The target is the dinitrogenase iron-molybdenum cofactor biosynthesis domain-containing protein from Desulfitobacterium.

Target sequence: MLAAFASKDGKFVSQHFGHSPCFYIVEINEESYAWTFAERRENSPPCRFGEHDDQTFADSISLLSDCQVLFVVKVGSYAKAVLQRHNVQVLEMTGFIEDILAGYISYLKKQKERRAHHKH

Starting minibinder: GYEVRPDSLQDLIRQVEALPEDDLIYLTGYFQILEALKEMKARGEFDPNAEYTFEIEVTEPEREFYENMLKGMSTERFREIAAQLLEQLRELQ

All structures and binding outcomes here are computational predictions, and none has been measured.

The first candidate changes phenylalanine 31 to glutamate in helix 2 of the starting binder, which serves as the reference until a candidate beats it. Phe31 rests against the target's Phe12 and Thr94. The predicted verdict: a loss. No reliable bound pose emerges, probably because a charged carboxylate is a poor substitute for a ring on a greasy surface.

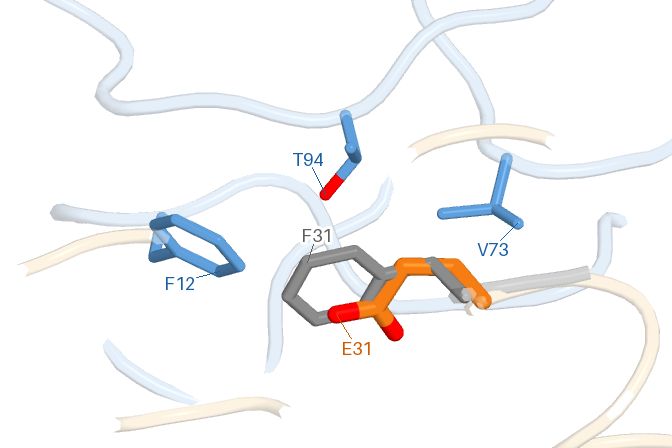
Phenylalanine 31 to glutamate, with the old side chain gray, the new one orange, and target residues Phe12, Val73 and Thr94 blue. Only one of the repeated predictions is pictured each time, with dashes for its possible hydrogen bonds; the discussion ignores those that don't recur across predictions.

In helix 4, isoleucine 81 to threonine alters a residue touching the target's Phe12 and Phe96. This binder is predicted to hold on much like the reference, which stays. Thr81 reaches only Phe12, so a smaller branched side chain seems tolerable.

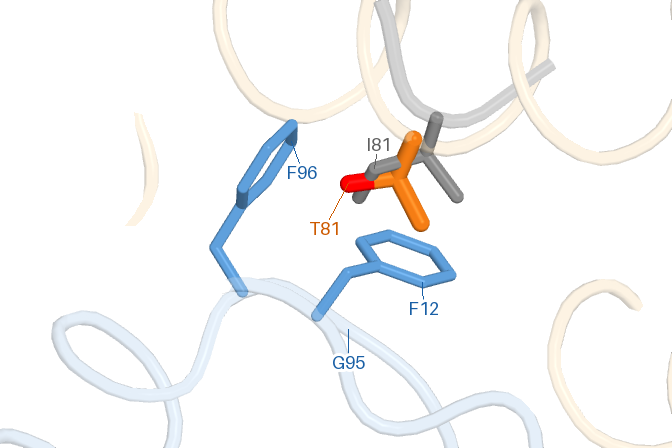
Isoleucine 81 to threonine, with target Phe12, Gly95 and Phe96.

Next comes glutamine 32 to tyrosine in helix 2. Gln32 lies against the target's Val73 and hydrogen-bonds to its backbone. In terms of predicted binding, this is a step backward. The binder's placement becomes uncertain, perhaps because the bulky ring cannot reproduce the amide's hydrogen bond.

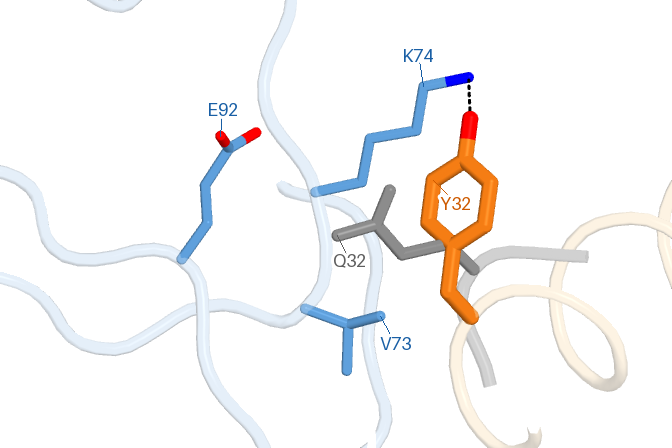
Glutamine 32 to tyrosine, with target Val73, Lys74 and Glu92.

Threonine 28 to leucine changes a helix 2 residue that meets the target's Met93 and Thr94. Here's the takeaway: computed binding holds steady, and threonine stays. Leu28 keeps Thr94 but loses Met93, so its extra hydrophobic bulk apparently buys nothing.

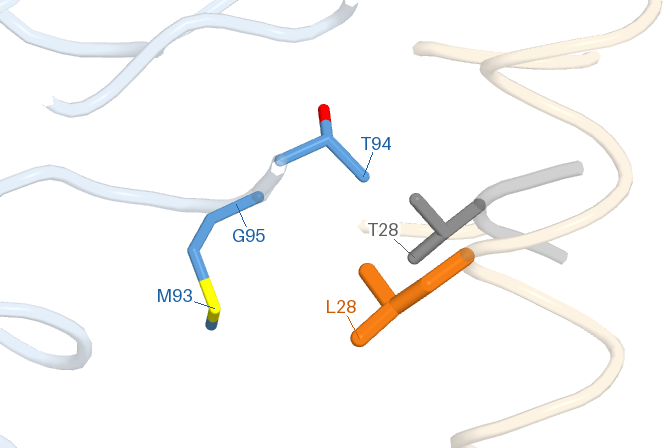
Threonine 28 to leucine, with target Met93, Thr94 and Gly95.

In helix 3, phenylalanine 65 to tyrosine adds a hydroxyl to a ring nestled among the target's Leu91, Met93, Tyr104 and Tyr107. This candidate is expected to bind more weakly than the reference. It has no dependable pose, which suggests the pocket lacks room or a polar partner for the hydroxyl.

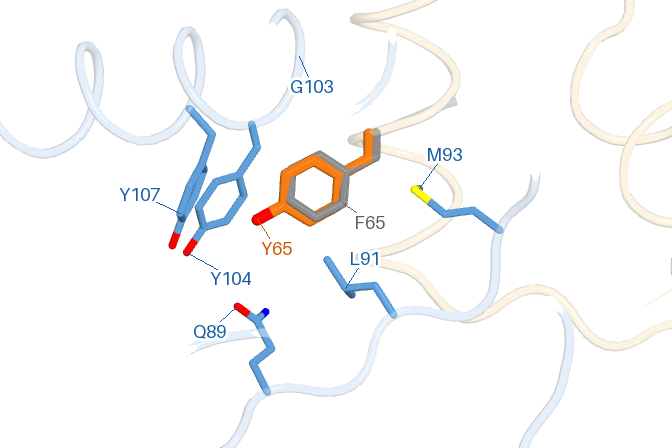
Phenylalanine 65 to tyrosine, with target Leu91, Met93, Tyr104 and Tyr107.

Glutamine 32 to leucine removes the amide that bonds to the backbone of the target's Val73. The computed verdict: a large loss. The binder cannot be placed with confidence. Leucine's side chain makes no hydrogen bonds, so this result, like tyrosine's, points to that backbone bond as important.

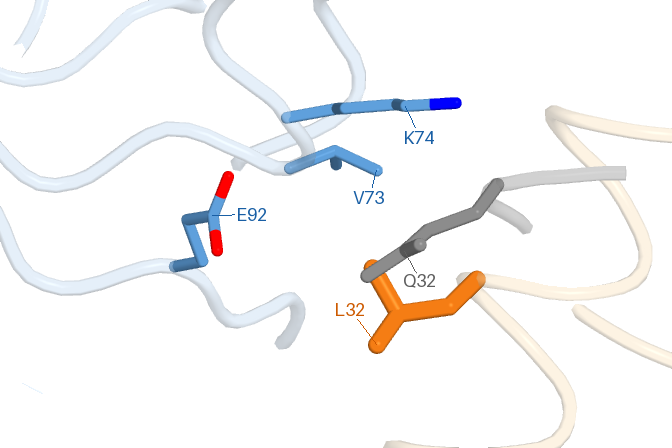
Glutamine 32 to leucine, with target Val73, Lys74 and Glu92.

Glutamate 21 to serine affects a loop residue with no lasting target contact. Modelled binding is about that of the reference, so the replacement is left behind. Ser21 makes no steady contact either. Elsewhere, binder Gln32 reaches target Lys74 and binder Glu62 forms a salt bridge with target Lys80, without evident benefit.

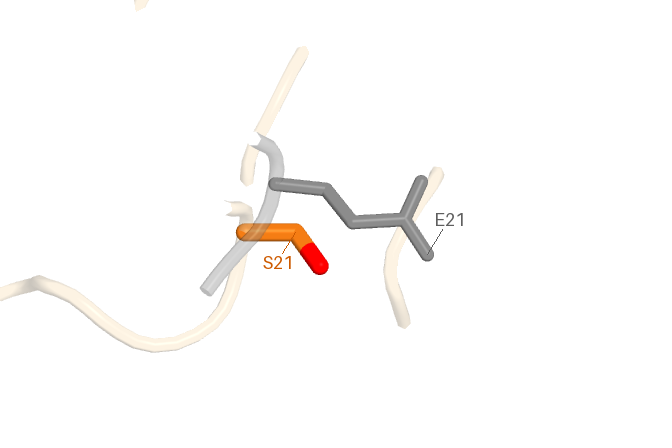
Glutamate 21 to serine, with no target residue close enough to draw.

Back in helix 3 comes glutamate 62 to asparagine. Glu62 leans on the target's Leu91 and Glu92, hydrogen-bonding to the latter's backbone while sitting near its negative charge. For predicted binding, this is neither a gain nor a loss, and glutamate stays. Asn62 has no stable contacts, so relief from repulsion may offset the lost interactions.

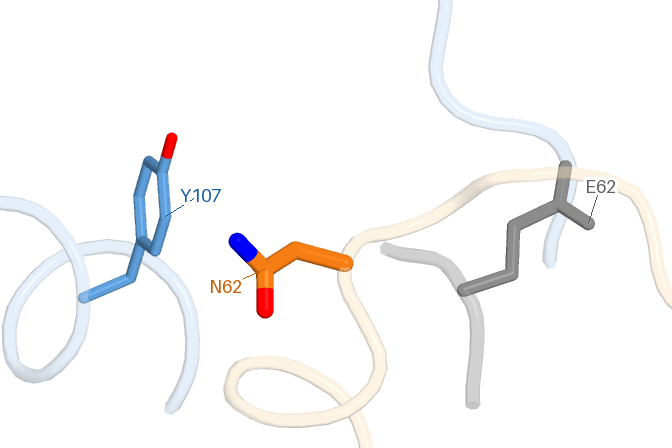
Glutamate 62 to asparagine, with target Tyr107 and the old binder laid onto the new pose.

Phenylalanine 31 to tyrosine puts a hydroxyl on the ring facing the target's Phe12 and Thr94. The takeaway: predicted binding holds level, leaving the reference in place. Tyr31 keeps both partners, suggesting the ring is what matters. Binder Gln32 gains target Lys74, while binder Thr28 and Ala42 lose target Thr94 and Phe49, respectively.

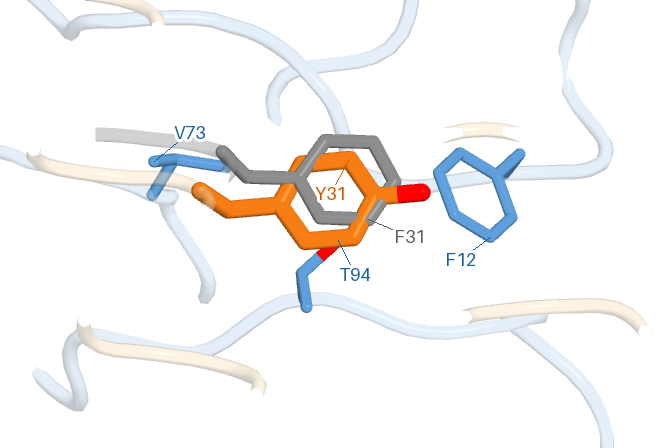
Phenylalanine 31 to tyrosine, with target Phe12, Val73 and Thr94.

Arginine 77 to phenylalanine replaces a helix 4 residue that lies along the target's Phe96 and forms a salt bridge with its Asp99. This binder is computed to bind far more weakly than the reference. No trustworthy pose is found, plausibly because a ring cannot supply the charge that pairs with Asp99.

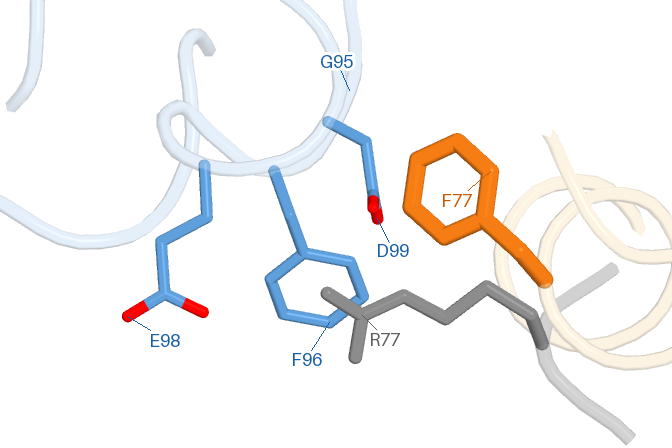
Arginine 77 to phenylalanine, with target Phe96, Glu98 and Asp99.

Glutamate 35 to arginine reverses the charge of a helix 2 residue that only grazes the target's Ser14, His16 and Val73. The modelled verdict: a large loss. The pose is unresolved, and such faint original contacts don't explain why. A longer, positive side chain may simply not fit here.

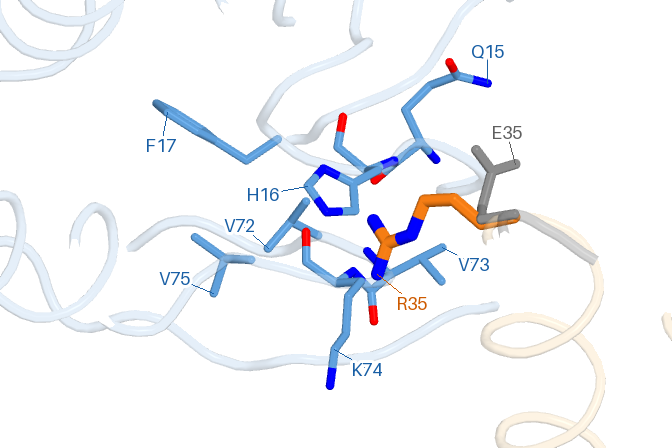
Glutamate 35 to arginine, laid onto the earlier design's pose, with target Gln15, His16, Val73 and Lys74.

Isoleucine 81 to leucine moves a branch in the side chain contacting the target's Phe12 and Phe96. The prediction is a looser hold than the reference has. No clear pose results. Since threonine is tolerated, branching next to the backbone, which it shares with isoleucine, may matter more than greasiness.

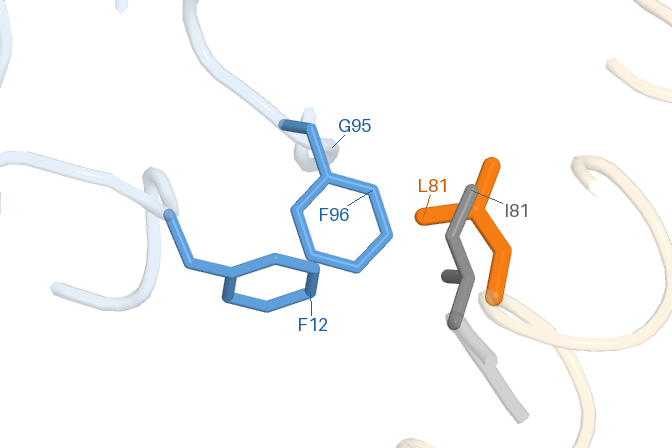
Isoleucine 81 to leucine, with target Phe12, Gly95 and Phe96.

Glutamate 39 to isoleucine swaps a helix 2 residue that touches the target's His19 and Phe49 and hydrogen-bonds to that histidine. In terms of computed binding, it is a draw, and glutamate remains. Ile39 retains only packing against His19, while binder Gln32 picks up target Lys74. The hydrogen bond appears dispensable.

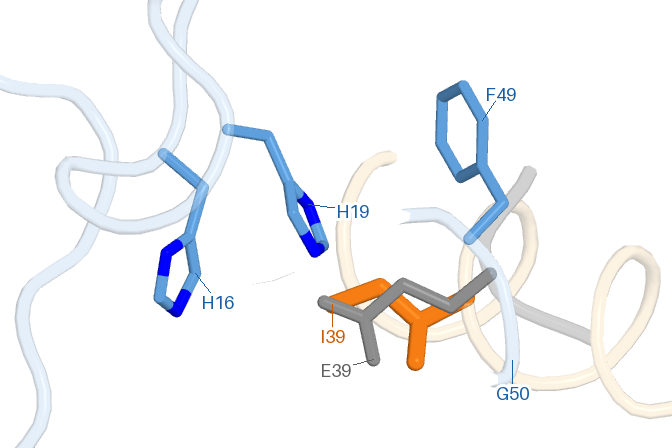
Glutamate 39 to isoleucine, with target His16, His19 and Phe49.

Isoleucine 81 to glutamate introduces a charge where the binder meets the target's Phe12 and Phe96. Here's the takeaway: predicted binding deteriorates sharply. There is no convincing pose. Glutamate lacks isoleucine's branching, and shielding its charge from water beside aromatic rings is probably costly too.

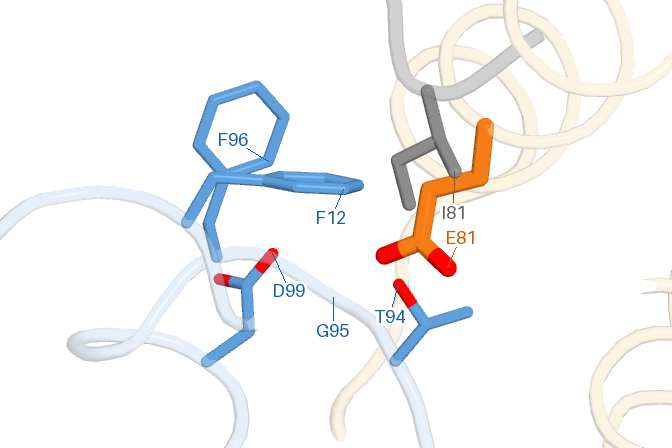
Isoleucine 81 to glutamate, with target Phe12, Phe96 and Asp99.

One turn along helix 4, glutamine 84 to isoleucine changes a residue resting on the target's Phe12. The predicted verdict: a gain, making this the new reference. Ile84 touches both Phe12 and Phe96, and a hydrocarbon likely suits these rings better than an amide. Binder Gln32 also gains target Lys74, though that happens in neutral candidates too.

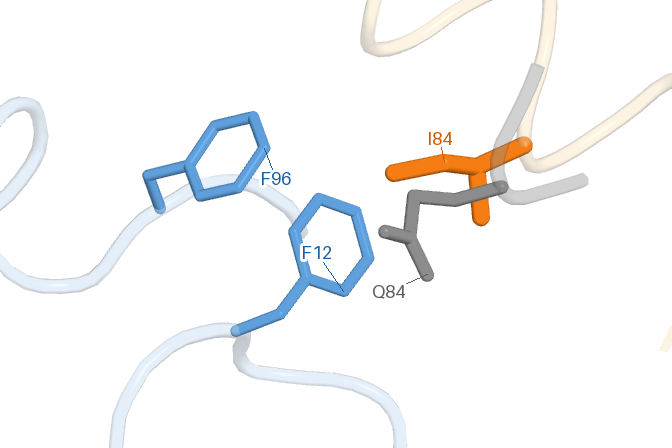
Glutamine 84 to isoleucine, with target Phe12 and Phe96.

With Ile84 carried forward, glutamate 62 to methionine revisits the residue that contacts the target's Leu91 and Glu92 and bonds to the latter's backbone. This binder is modelled to grip more loosely than the reference. Met62 merely brushes Glu92, although binder Glu39 gains contact with target Phe49. Asparagine gave up these interactions without penalty in the earlier reference, so their loss alone doesn't explain the result.

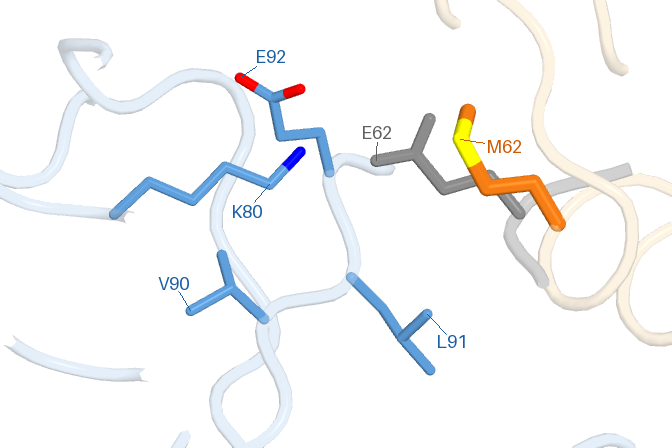
Glutamate 62 to methionine, with target Lys80, Leu91 and Glu92.

Phenylalanine 65 to valine shrinks the side chain sitting among the target's Leu91, Met93, Tyr104 and Tyr107. In terms of predicted binding, this is a large improvement, and it becomes the reference. Val65 trades Leu91 for Gly103 and keeps the rest.

Binder Pro61 now touches target Tyr107, and binder Tyr66 and Asn68 hydrogen-bond to the target backbone at Thr94 and Gly103, respectively. Tyr66 gives up its backbone bond to target Glu92, and binder Thr28 and Met69 lose target Met93. A smaller side chain probably lets helix 3 settle more snugly, which also fits the setback with tyrosine at 65.

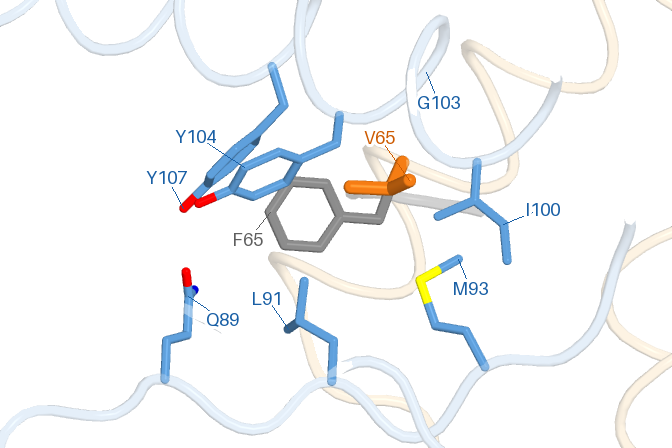
Phenylalanine 65 to valine, with target Leu91, Met93, Gly103, Tyr104 and Tyr107.

Glutamate 39 to leucine alters a residue that, in the current reference, only skims the target's His16 and His19. The takeaway: expected binding holds steady, so the replacement is not kept. Leu39 settles against His19, but as with isoleucine, that contact seems to count for little.

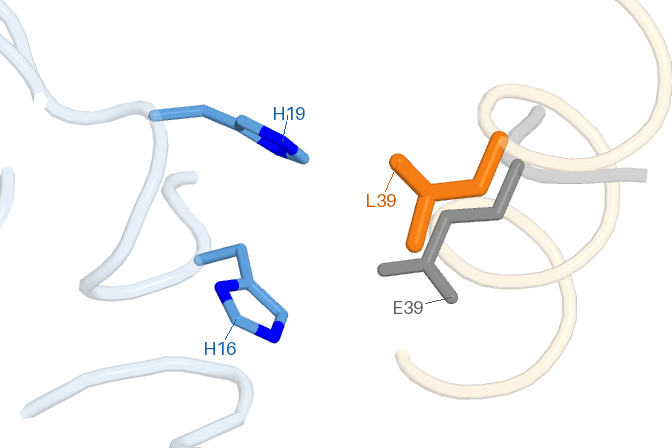
Glutamate 39 to leucine, with target His16 and His19.

Tyrosine 66 to histidine changes a helix 3 ring that presses on the target's Met93 and hydrogen-bonds to its Thr94 backbone. This binder is predicted to bind more strongly than the reference, and takes its place. His66 keeps Met93 without the hydrogen bond, and binder Thr28 regains Met93. The smaller ring may let its neighbors pack better.

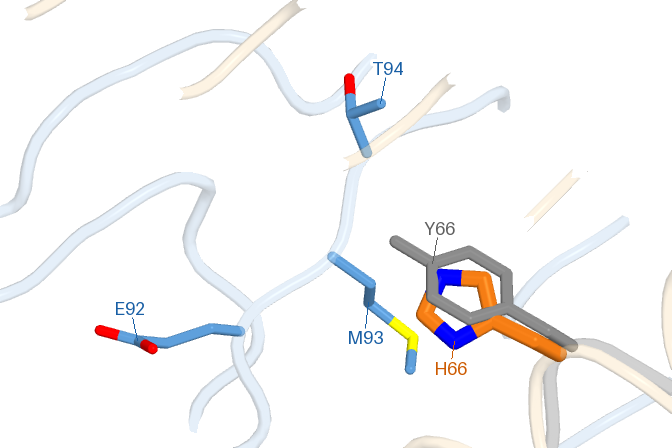
Tyrosine 66 to histidine, with target Glu92, Met93 and Thr94.

The best design overall combines glutamine 84 to isoleucine, phenylalanine 65 to valine and tyrosine 66 to histidine, and its predicted binding is far better than the start's.

Final sequence: GYEVRPDSLQDLIRQVEALPEDDLIYLTGYFQILEALKEMKARGEFDPNAEYTFEIEVTEPEREVHENMLKGMSTERFREIAAILLEQLRELQ

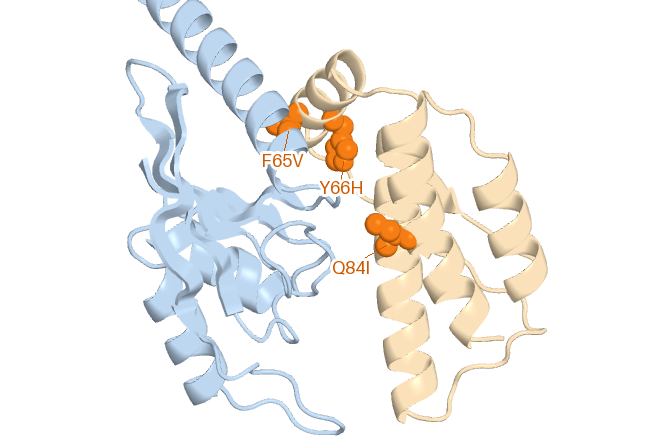
The final complex, with the target pale blue, the binder pale orange, and side chains that differ from the start as orange spheres.

The predictions favor a binder that covers the target's Phe12 and Phe96 with uncharged side chains: an aromatic ring at binder position 31, isoleucine or threonine at 81, and isoleucine at 84, although Ile84 retains only Phe12 in the final model. Around the target's Met93, Tyr104 and Tyr107, they favor modest size, with valine at 65 and histidine at 66. They also favor keeping binder Gln32 for the target's Val73 backbone and binder Arg77 for its Asp99.

Binder positions 21, 28 and 39 tolerate the replacements tried, while 62 accepts asparagine in one reference but not methionine in another. On these predictions, the things to avoid are glutamate at 31 or 81, leucine at 81, tyrosine at 65, arginine at 35, and trading the polar groups at 32 and 77 for greasy or aromatic ones.